Student: The target is the DUF1735 domain-containing protein from Bacteroidota, with this sequence: MKNIFLILSLCMAVAFTSCKSDYGTFYEDNRPEVPVTFPGTTTYGFNPYITKSIKDSTTALEFTLSIPESSGRTIKEITKVSAGSTSINAGGVATATYISAPIAATGTTAKFTTSLSQFKSKSAANRALVVAGGEIAFMFLVTLDNGATIIPVQVRVRITA
The binder is an 81-residue miniprotein, and its starting sequence is: SWLRRQLRQQLQQLERFHQQQLQNFQQQQDLFQRDVRRNPRPSQEQRQRRRRERREFRQDFRQVQRNYQQQRRRILLLLHQ

Modelled complex:
Amino acid sequence: MKNIFLILSLCMAVAFTSCKSDYGTFYEDNRPEVPVTFPGTTTYGFNPYITKSIKDSTTALEFTLSIPESSGRTIKEITKVSAGSTSINAGGVATATYISAPIAATGTTAKFTTSLSQFKSKSAANRALVVAGGEIAFMFLVTLDNGATIIPVQVRVRITA
Amino acid sequence: SWLRRQLRQQLQQLERFHQQQLQNFQQQQDLFQRDVRRNPRPSQEQRQRRRRERREFRQDFRQVQRNYQQQRRRILLLLHQ
């Protein structure tokens, strides 16, 4: 019972806190030891993205996740996928249900494949996001061969006519 | 006690998670810096998008820092009751 209370309190605190302060520059070096990148994406702005026409709703949306071969690590799996608006964040990834089972990987890359149709099928909220000129977002929980977990930056799909 | 051990475990999980969030913000800053270097004369649409995303980034960073401090303070208060 006390464990449930503490876990729920922590989760609720994350969910309810939206206060912000202006922090115009990032003054500490926090580069990750094993960075995850998304080869094949366009990297203008703050997030990697791909573009998809709304007319191509059944064709593949694909993200390749990559870690450096020099890291000495491999990707075991994409354990969870969170999907939704550009407001999704790392706090919701560990409990996300966009995929029903982990996606196994070998080596230093992993692939996640979906479609606008699959994204829309998850909820009415998701369906409403799929409009020309809109954006949708994905975040991943990645598990490495040594059990370490990484939540990479949010990636986006820019939806065109 | 068992409660204190659980609270200390929660604090460690919070610190590890917060470090991952800071790493994500750093990667986003690196992406933005690369965008500016590769496209020093952005179109009006690109400038508007850069301004919007910079605002979102600042708001998200502030929210993450405030959430982290509030949760950390809450756990520490419970540890010292």
How does the starting design sit on the target?

Tutor: Two binder helices lie across the site. The target's F46 is a hub, touched by the binder's Q28, L31, F32, E53, R54 and F57. On helix 1, F17 covers the target's A90 and G91, while the side chains of Q20, N24 and D35 hydrogen-bond to the target's backbone at T149, I151 and G45. On helix 2, E53 and E56 form salt bridges with the target's arginines R156 and R158, and R49 pairs with its E135. All of this is computed: a model built the interfaces and the effects on binding were predicted by scoring them, so nothing here is measured.

Student: Take R54 on helix 2, which lies against F46. Is R54W a neutral change as far as binding goes?

Tutor: No, it's detrimental: predicted binding is weaker than the template's. W54 still covers the target's F46 and adds Y23, but the pose shifts. Binder Q28 leaves F46, L22 leaves F26, and Q19 loses its hydrogen bond to the target's N30. The bulk of tryptophan probably costs more nearby than it gains. The template stays as it was.

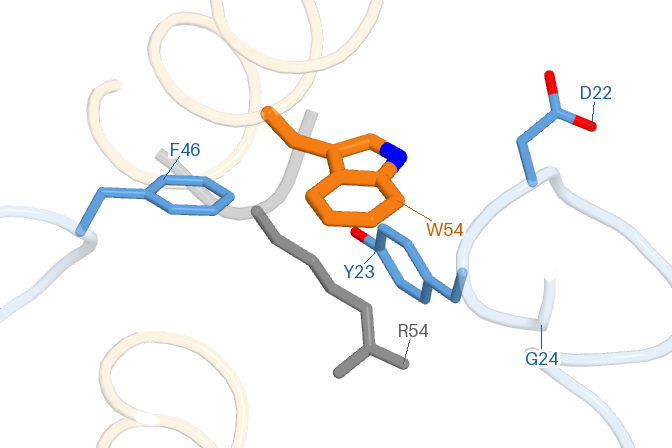
R54W in close-up, with the old side chain gray, the new one orange and the target's D22, Y23, G24 and F46 blue. Only one of the repeated predictions is pictured each time, with dashes for its possible hydrogen bonds; the text goes by what most predictions agree on, which may be fewer bonds.

Student: Characterise the effect of W2L/Q6L/E53D on binding to the target.

Tutor: Unfavourable: binding is predicted to suffer. Positions 2 and 6 on helix 1 have no steady target contact before or after. At 53, aspartate still touches the target's F46 but loses the hydrogen bond to F46's backbone and the salt bridges with R156 and R158. Aspartate has the same charge but a shorter side chain, which may be why. The three mutations came together, so E53D can't be given all the blame.

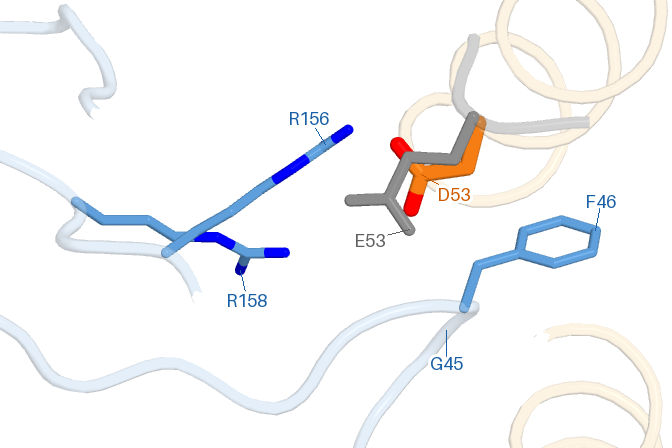
E53D with the old binder laid onto the new pose, beside the target's G45, F46, R156 and R158.

Student: Categorise Q27N, in the middle of helix 1: affinity-enhancing, affinity-reducing, or affinity-neutral.

Tutor: Affinity-reducing, and by a large predicted margin. In the template, Q27 lies against the target's P32 and V153. With asparagine, the model doesn't settle on a pose it can trust, so there are no new contacts to read. Asparagine is the same kind of side chain, only shorter, so lost reach is a plausible reason.

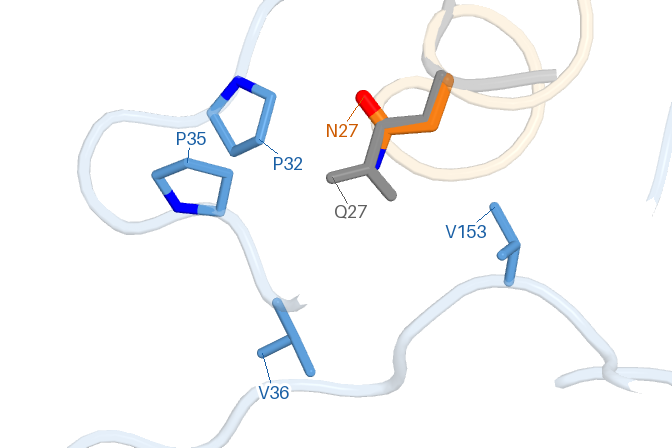
Q27N laid onto the earlier design's pose, near the target's P32, P35, V36 and V153.

Student: Q21 only grazes the target's A90. Does Q21W reduce how well the binder holds onto the target?

Tutor: Yes, the hold is predicted to be much weaker. W21 does gain contact, covering the target's N89, A90 and G91. But the pose shifts, binder F17 loses G91, and Q19 loses its hydrogen bond to N30. The large ring probably crowds a spot that F17 was already using.

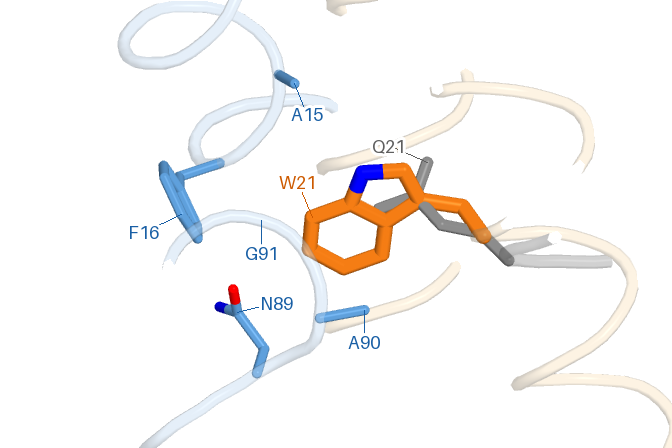
Q21W in close-up, with the target's A15, F16, N89, A90 and G91.

Student: What's the verdict on F25I?

Tutor: Unfavourable, with much weaker binding predicted. F25, on helix 1, stacks against the target's F26 in the template. The isoleucine mutant has no pose the model is sure of. Isoleucine is greasy but not aromatic, so losing a ring-to-ring contact may matter here.

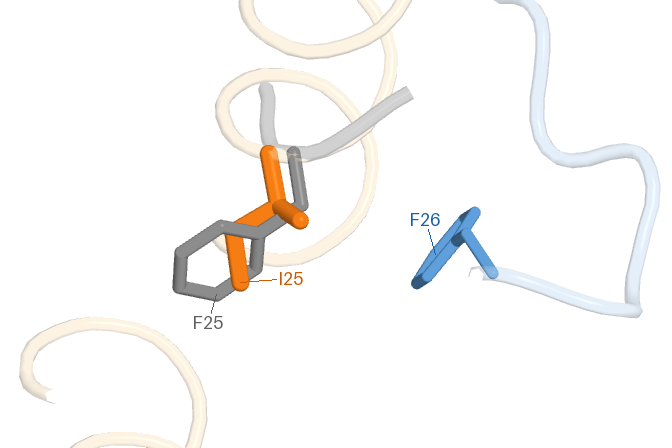
F25I laid onto the earlier design's pose, beside the target's F26.

Student: Is Q21S/F61W/R66F a neutral change as far as binding goes?

Tutor: No, it's detrimental, and the predicted drop is large. S21 grazes A90 just as Q21 did, and position 66 has no steady contact either way. W61 keeps the target's F26 and adds Y23. Elsewhere, Q19's hydrogen bond to N30 and L22's contact with F26 disappear. Those losses may contribute, but they look small for so large a drop, and the mutations can't be separated.

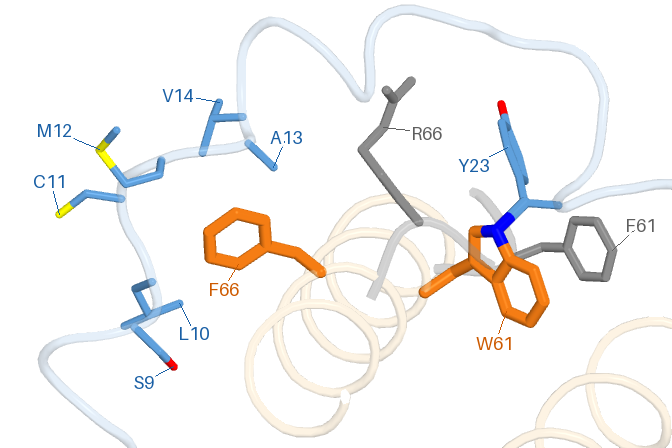
F61W and R66F in close-up, with the target's S9, L10, C11, M12, A13, V14 and Y23.

Student: Characterise the effect of D60N, on helix 2, on binding to the target.

Tutor: Favourable: binding is predicted to improve, so D60N joins the template. The contacts don't explain it. Neither D60 nor N60 steadily touches the target, and the shifted pose even loses two contacts, F17 with G91 and L22 with N30. What changes for certain is that the binder sheds one negative charge.

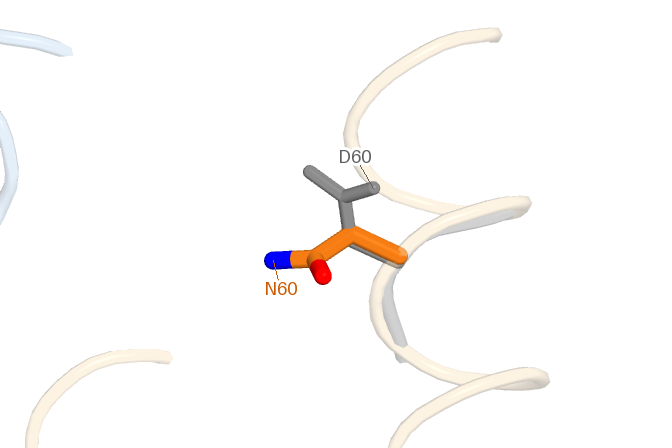
D60N with the old binder laid onto the new pose; no target residue is close enough to be drawn.

Student: Categorise E56Q, judged against the D60N template: affinity-enhancing, affinity-reducing, or affinity-neutral.

Tutor: Affinity-reducing, strongly so in the predictions. E56 forms a salt bridge with the target's R156, while Q56 merely brushes R156 and T86. Glutamine is nearly the same size but uncharged, so the missing charge is the likely reason. Q20's hydrogen bond to the T149 backbone goes too.

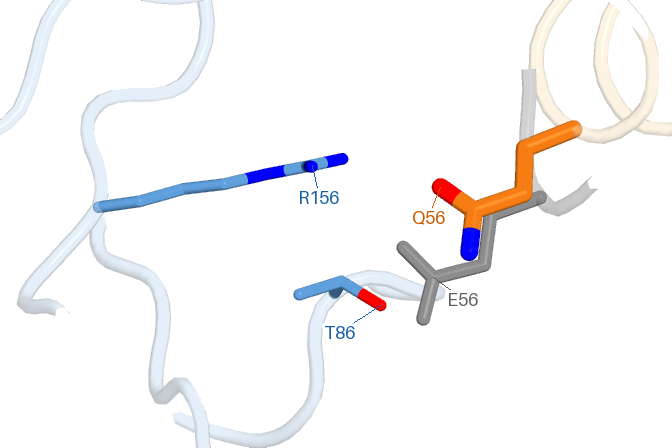
E56Q in close-up, with the target's T86 and R156.

Student: L31 sits on the target's T43, F46, N47 and P48. Does L31N reduce how well the binder holds on?

Tutor: Yes, the hold is predicted to loosen, though not drastically. N31 only skims T43, G45 and F46, and binder E53 loses its salt bridge with R156. A small polar side chain probably can't replace leucine's greasy contact in this setting. The template keeps L31.

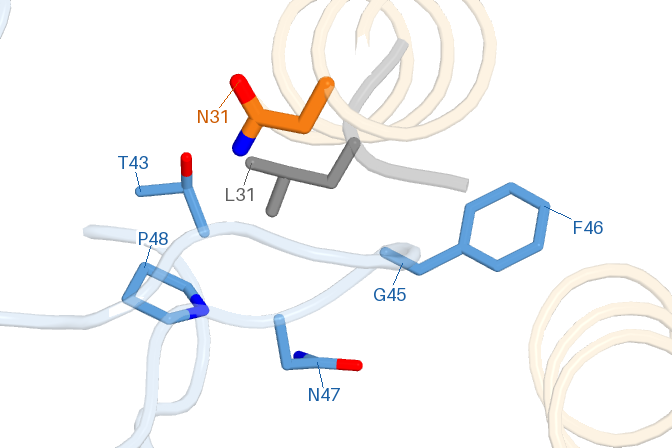
L31N in close-up, with the target's T43, G45, F46, N47 and P48.

Student: What's the verdict on F17L/Q28N/L31N, which brings L31N back with two partners?

Tutor: Favourable: binding is predicted to improve, and all three enter the template. L17 covers both A90 and G91, where F17 had kept only A90. N28 and N31 both rest on F46. N24 gains a hydrogen bond to the backbone of P152, and N60 now makes one to the backbone of T86. There are losses too, including Q20's bond to T149. L31N alone was unfavourable, so its partners or the new pose must matter, but the trial doesn't show which.

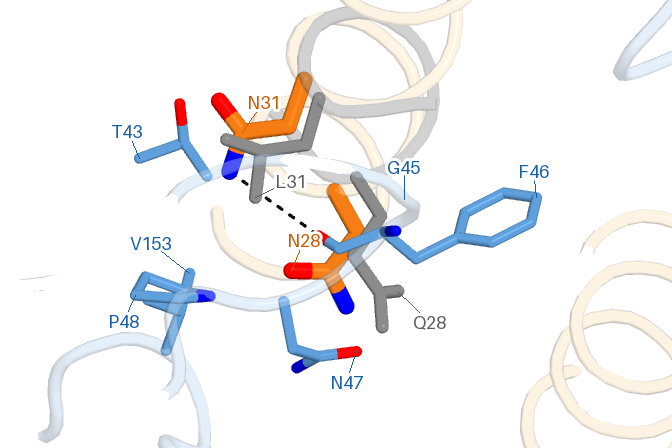
Q28N and L31N in close-up, with the target's T43, G45, F46, N47, P48 and V153.

Student: Is Q27L/E53L/E56D a neutral change as far as binding goes?

Tutor: No, it's detrimental, with a large predicted loss. L27 actually gains P32 alongside V153. L53 keeps F46 but gives up the salt bridge with R158, and D56 loses both its salt bridge with R156 and its hydrogen bond to T86. Losing charge pairing with the target's arginines is the likeliest reason, though the shares can't be divided.

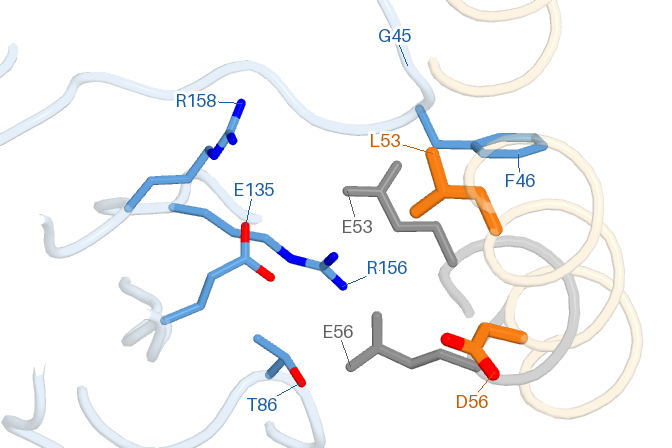
E53L and E56D in close-up, with the target's G45, F46, T86, E135, R156 and R158.

Student: Characterise the effect of L17V/N31Q/F61L on binding to the target.

Tutor: Unfavourable: binding is predicted to suffer badly. V17 barely reaches G91, where L17 covered A90 and G91. Q31 trades F46 for T43. L61 does pick up F26, evidently without making up the difference. Valine's shorter side chain may explain the loss at 17, but no single mutation is isolated.

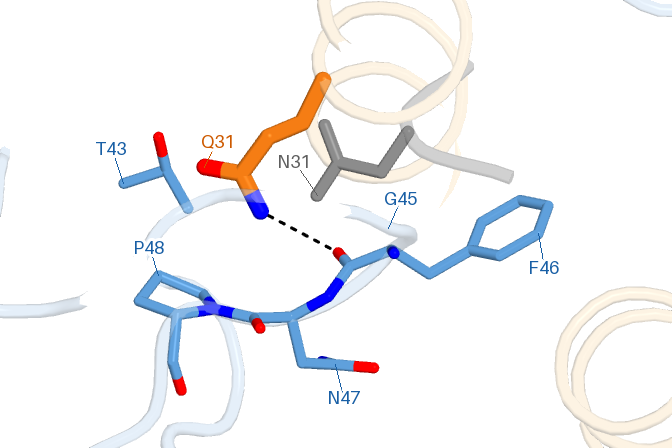
N31Q in close-up, with the target's T43, G45, F46, N47 and P48.

Student: Categorise Q33M/R49P/E56K: affinity-enhancing, affinity-reducing, or affinity-neutral.

Tutor: Affinity-reducing, again by a wide predicted margin. Position 33 has no steady contact before or after. P49 drops R49's salt bridge with the target's E135, and K56 drops E56's with R156. Lysine is positive, like R156, so repulsion there is a fair inference, but R49P could be just as much to blame.

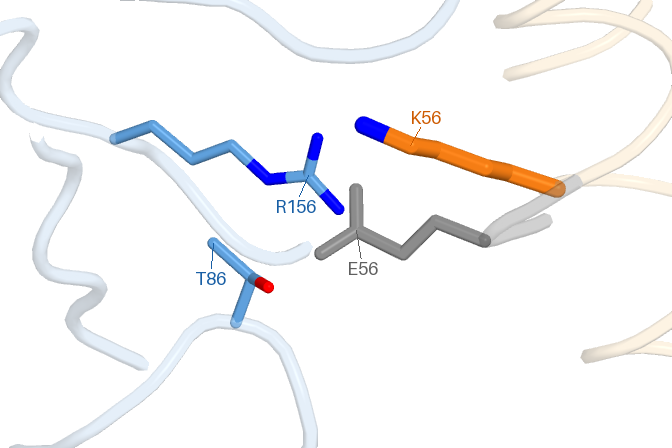
E56K in close-up, with the target's T86 and R156.

Student: Does F32H/Q33E/N67E reduce how well the binder holds onto the target?

Tutor: No, the hold is predicted to become firmer, and these three mutations join the template. H32 keeps its backbone-to-backbone hydrogen bond with the target's G45 and its contact with F46, though it no longer covers G45. E33 touches nothing steadily. E67 gains a hydrogen bond to the target's N89, a plausible source of the improvement, though the trial doesn't isolate it.

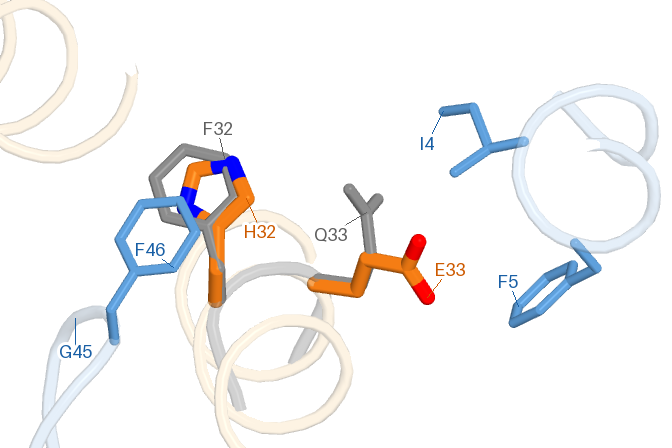
F32H and Q33E with the old binder laid onto the new pose, near the target's I4, F5, G45 and F46.

Student: What's the verdict on Q20M/R37M/R49Y?

Tutor: Unfavourable, with far weaker binding predicted. Y49 looks good locally, touching E135 and R158 and hydrogen-bonding to E135. But M20 loses Q20's hydrogen bond to the I151 backbone, which a nonpolar side chain can't be expected to replace. The shifted pose also loses H32's bond with G45, E53's salt bridge with R158 and E67's bond to N89. M37 touches nothing steadily. The blame is shared.

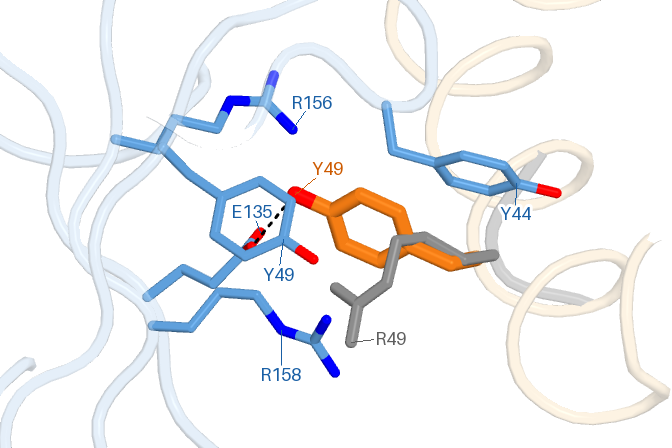
R49Y with the old binder laid onto the new pose, near the target's Y44, Y49, E135, R156 and R158.

Student: Is N24Y/Q29L/E33A a neutral change as far as binding goes?

Tutor: No, it's detrimental, and heavily so by prediction. In the template, N24 hydrogen-bonds to the backbone of I151 and P152 and rests on V153. The mutant gives no dependable pose, so its contacts can't be compared. Tyrosine is much bulkier than asparagine, which may be part of the trouble, but Q29L and E33A changed as well.

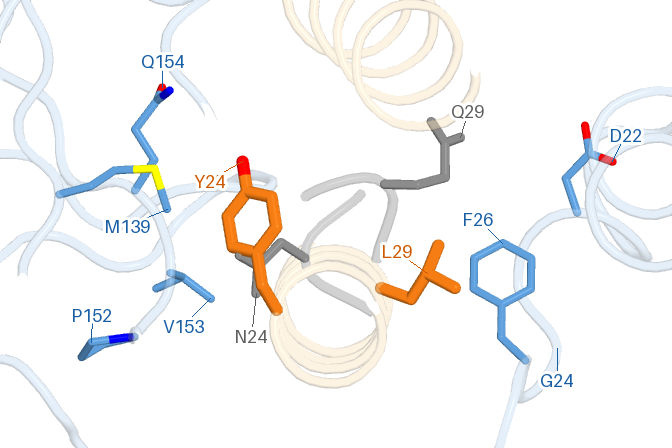
N24Y and Q29L in close-up, with the target's D22, G24, F26, M139, P152, V153 and Q154.

Student: Characterise the effect of L22V/Q29H/E33L on binding to the target.

Tutor: Neutral: predicted binding is essentially unaltered, so the template stays. H29 moves onto the target's F5 and L33 grazes it, while N31 loses F46. Gain and loss may roughly cancel. V22, like L22, has no steady contact.

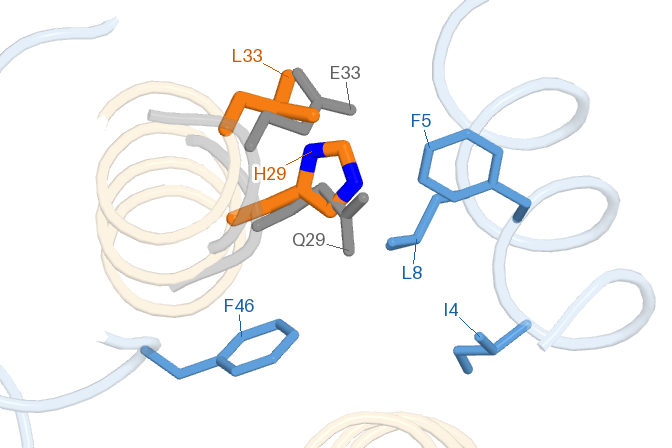
Q29H and E33L in close-up, with the target's I4, F5, L8 and F46.

Student: Which design is best overall, then?

Tutor: The template carrying F17L, Q28N, L31N, F32H, Q33E, D60N and N67E. It is predicted to bind far better than the start, though whether it really binds is unknown. Its sequence is: SWLRRQLRQQLQQLERLHQQQLQNFQQNQDNHERDVRRNPRPSQEQRQRRRRERREFRQNFRQVQREYQQQRRRILLLLHQ

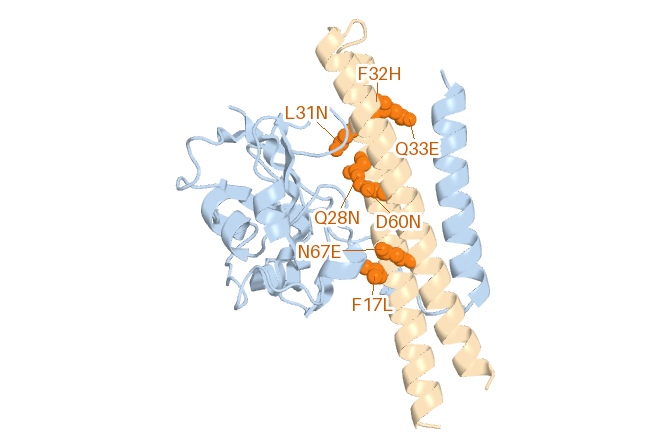
The whole final complex, with the target pale blue, the binder pale orange and the side chains that differ from the start as orange spheres.

Student: What does this target want from a binder?

Tutor: The predictions favor acids on helix 2 facing the target's R156 and R158. E56 is the clearest case, since removing only its charge was costly; E53 fits the same picture, but only from combined mutations. R49 is also worth keeping, with the same caution.

On helix 1, they favor polar side chains that reach the target's backbone: N24 and Q20, supported by combined mutations, and D35, which was never varied. Q27 and F25 look particular: a shorter amide at 27 and a non-aromatic side chain at 25 each did badly alone.

Around F46, close contact matters more than greasiness. N28, N31 and H32 all serve in the best design, though asparagine at 31 helped only in company. Over A90 and G91, leucine at 17 suits, while valine there came with a loss. At the edge, N60 and E67 add hydrogen bonds to T86 and N89.

What to avoid is extra bulk for its own sake: tryptophan at 21 or 54 gained contacts and still lost predicted affinity.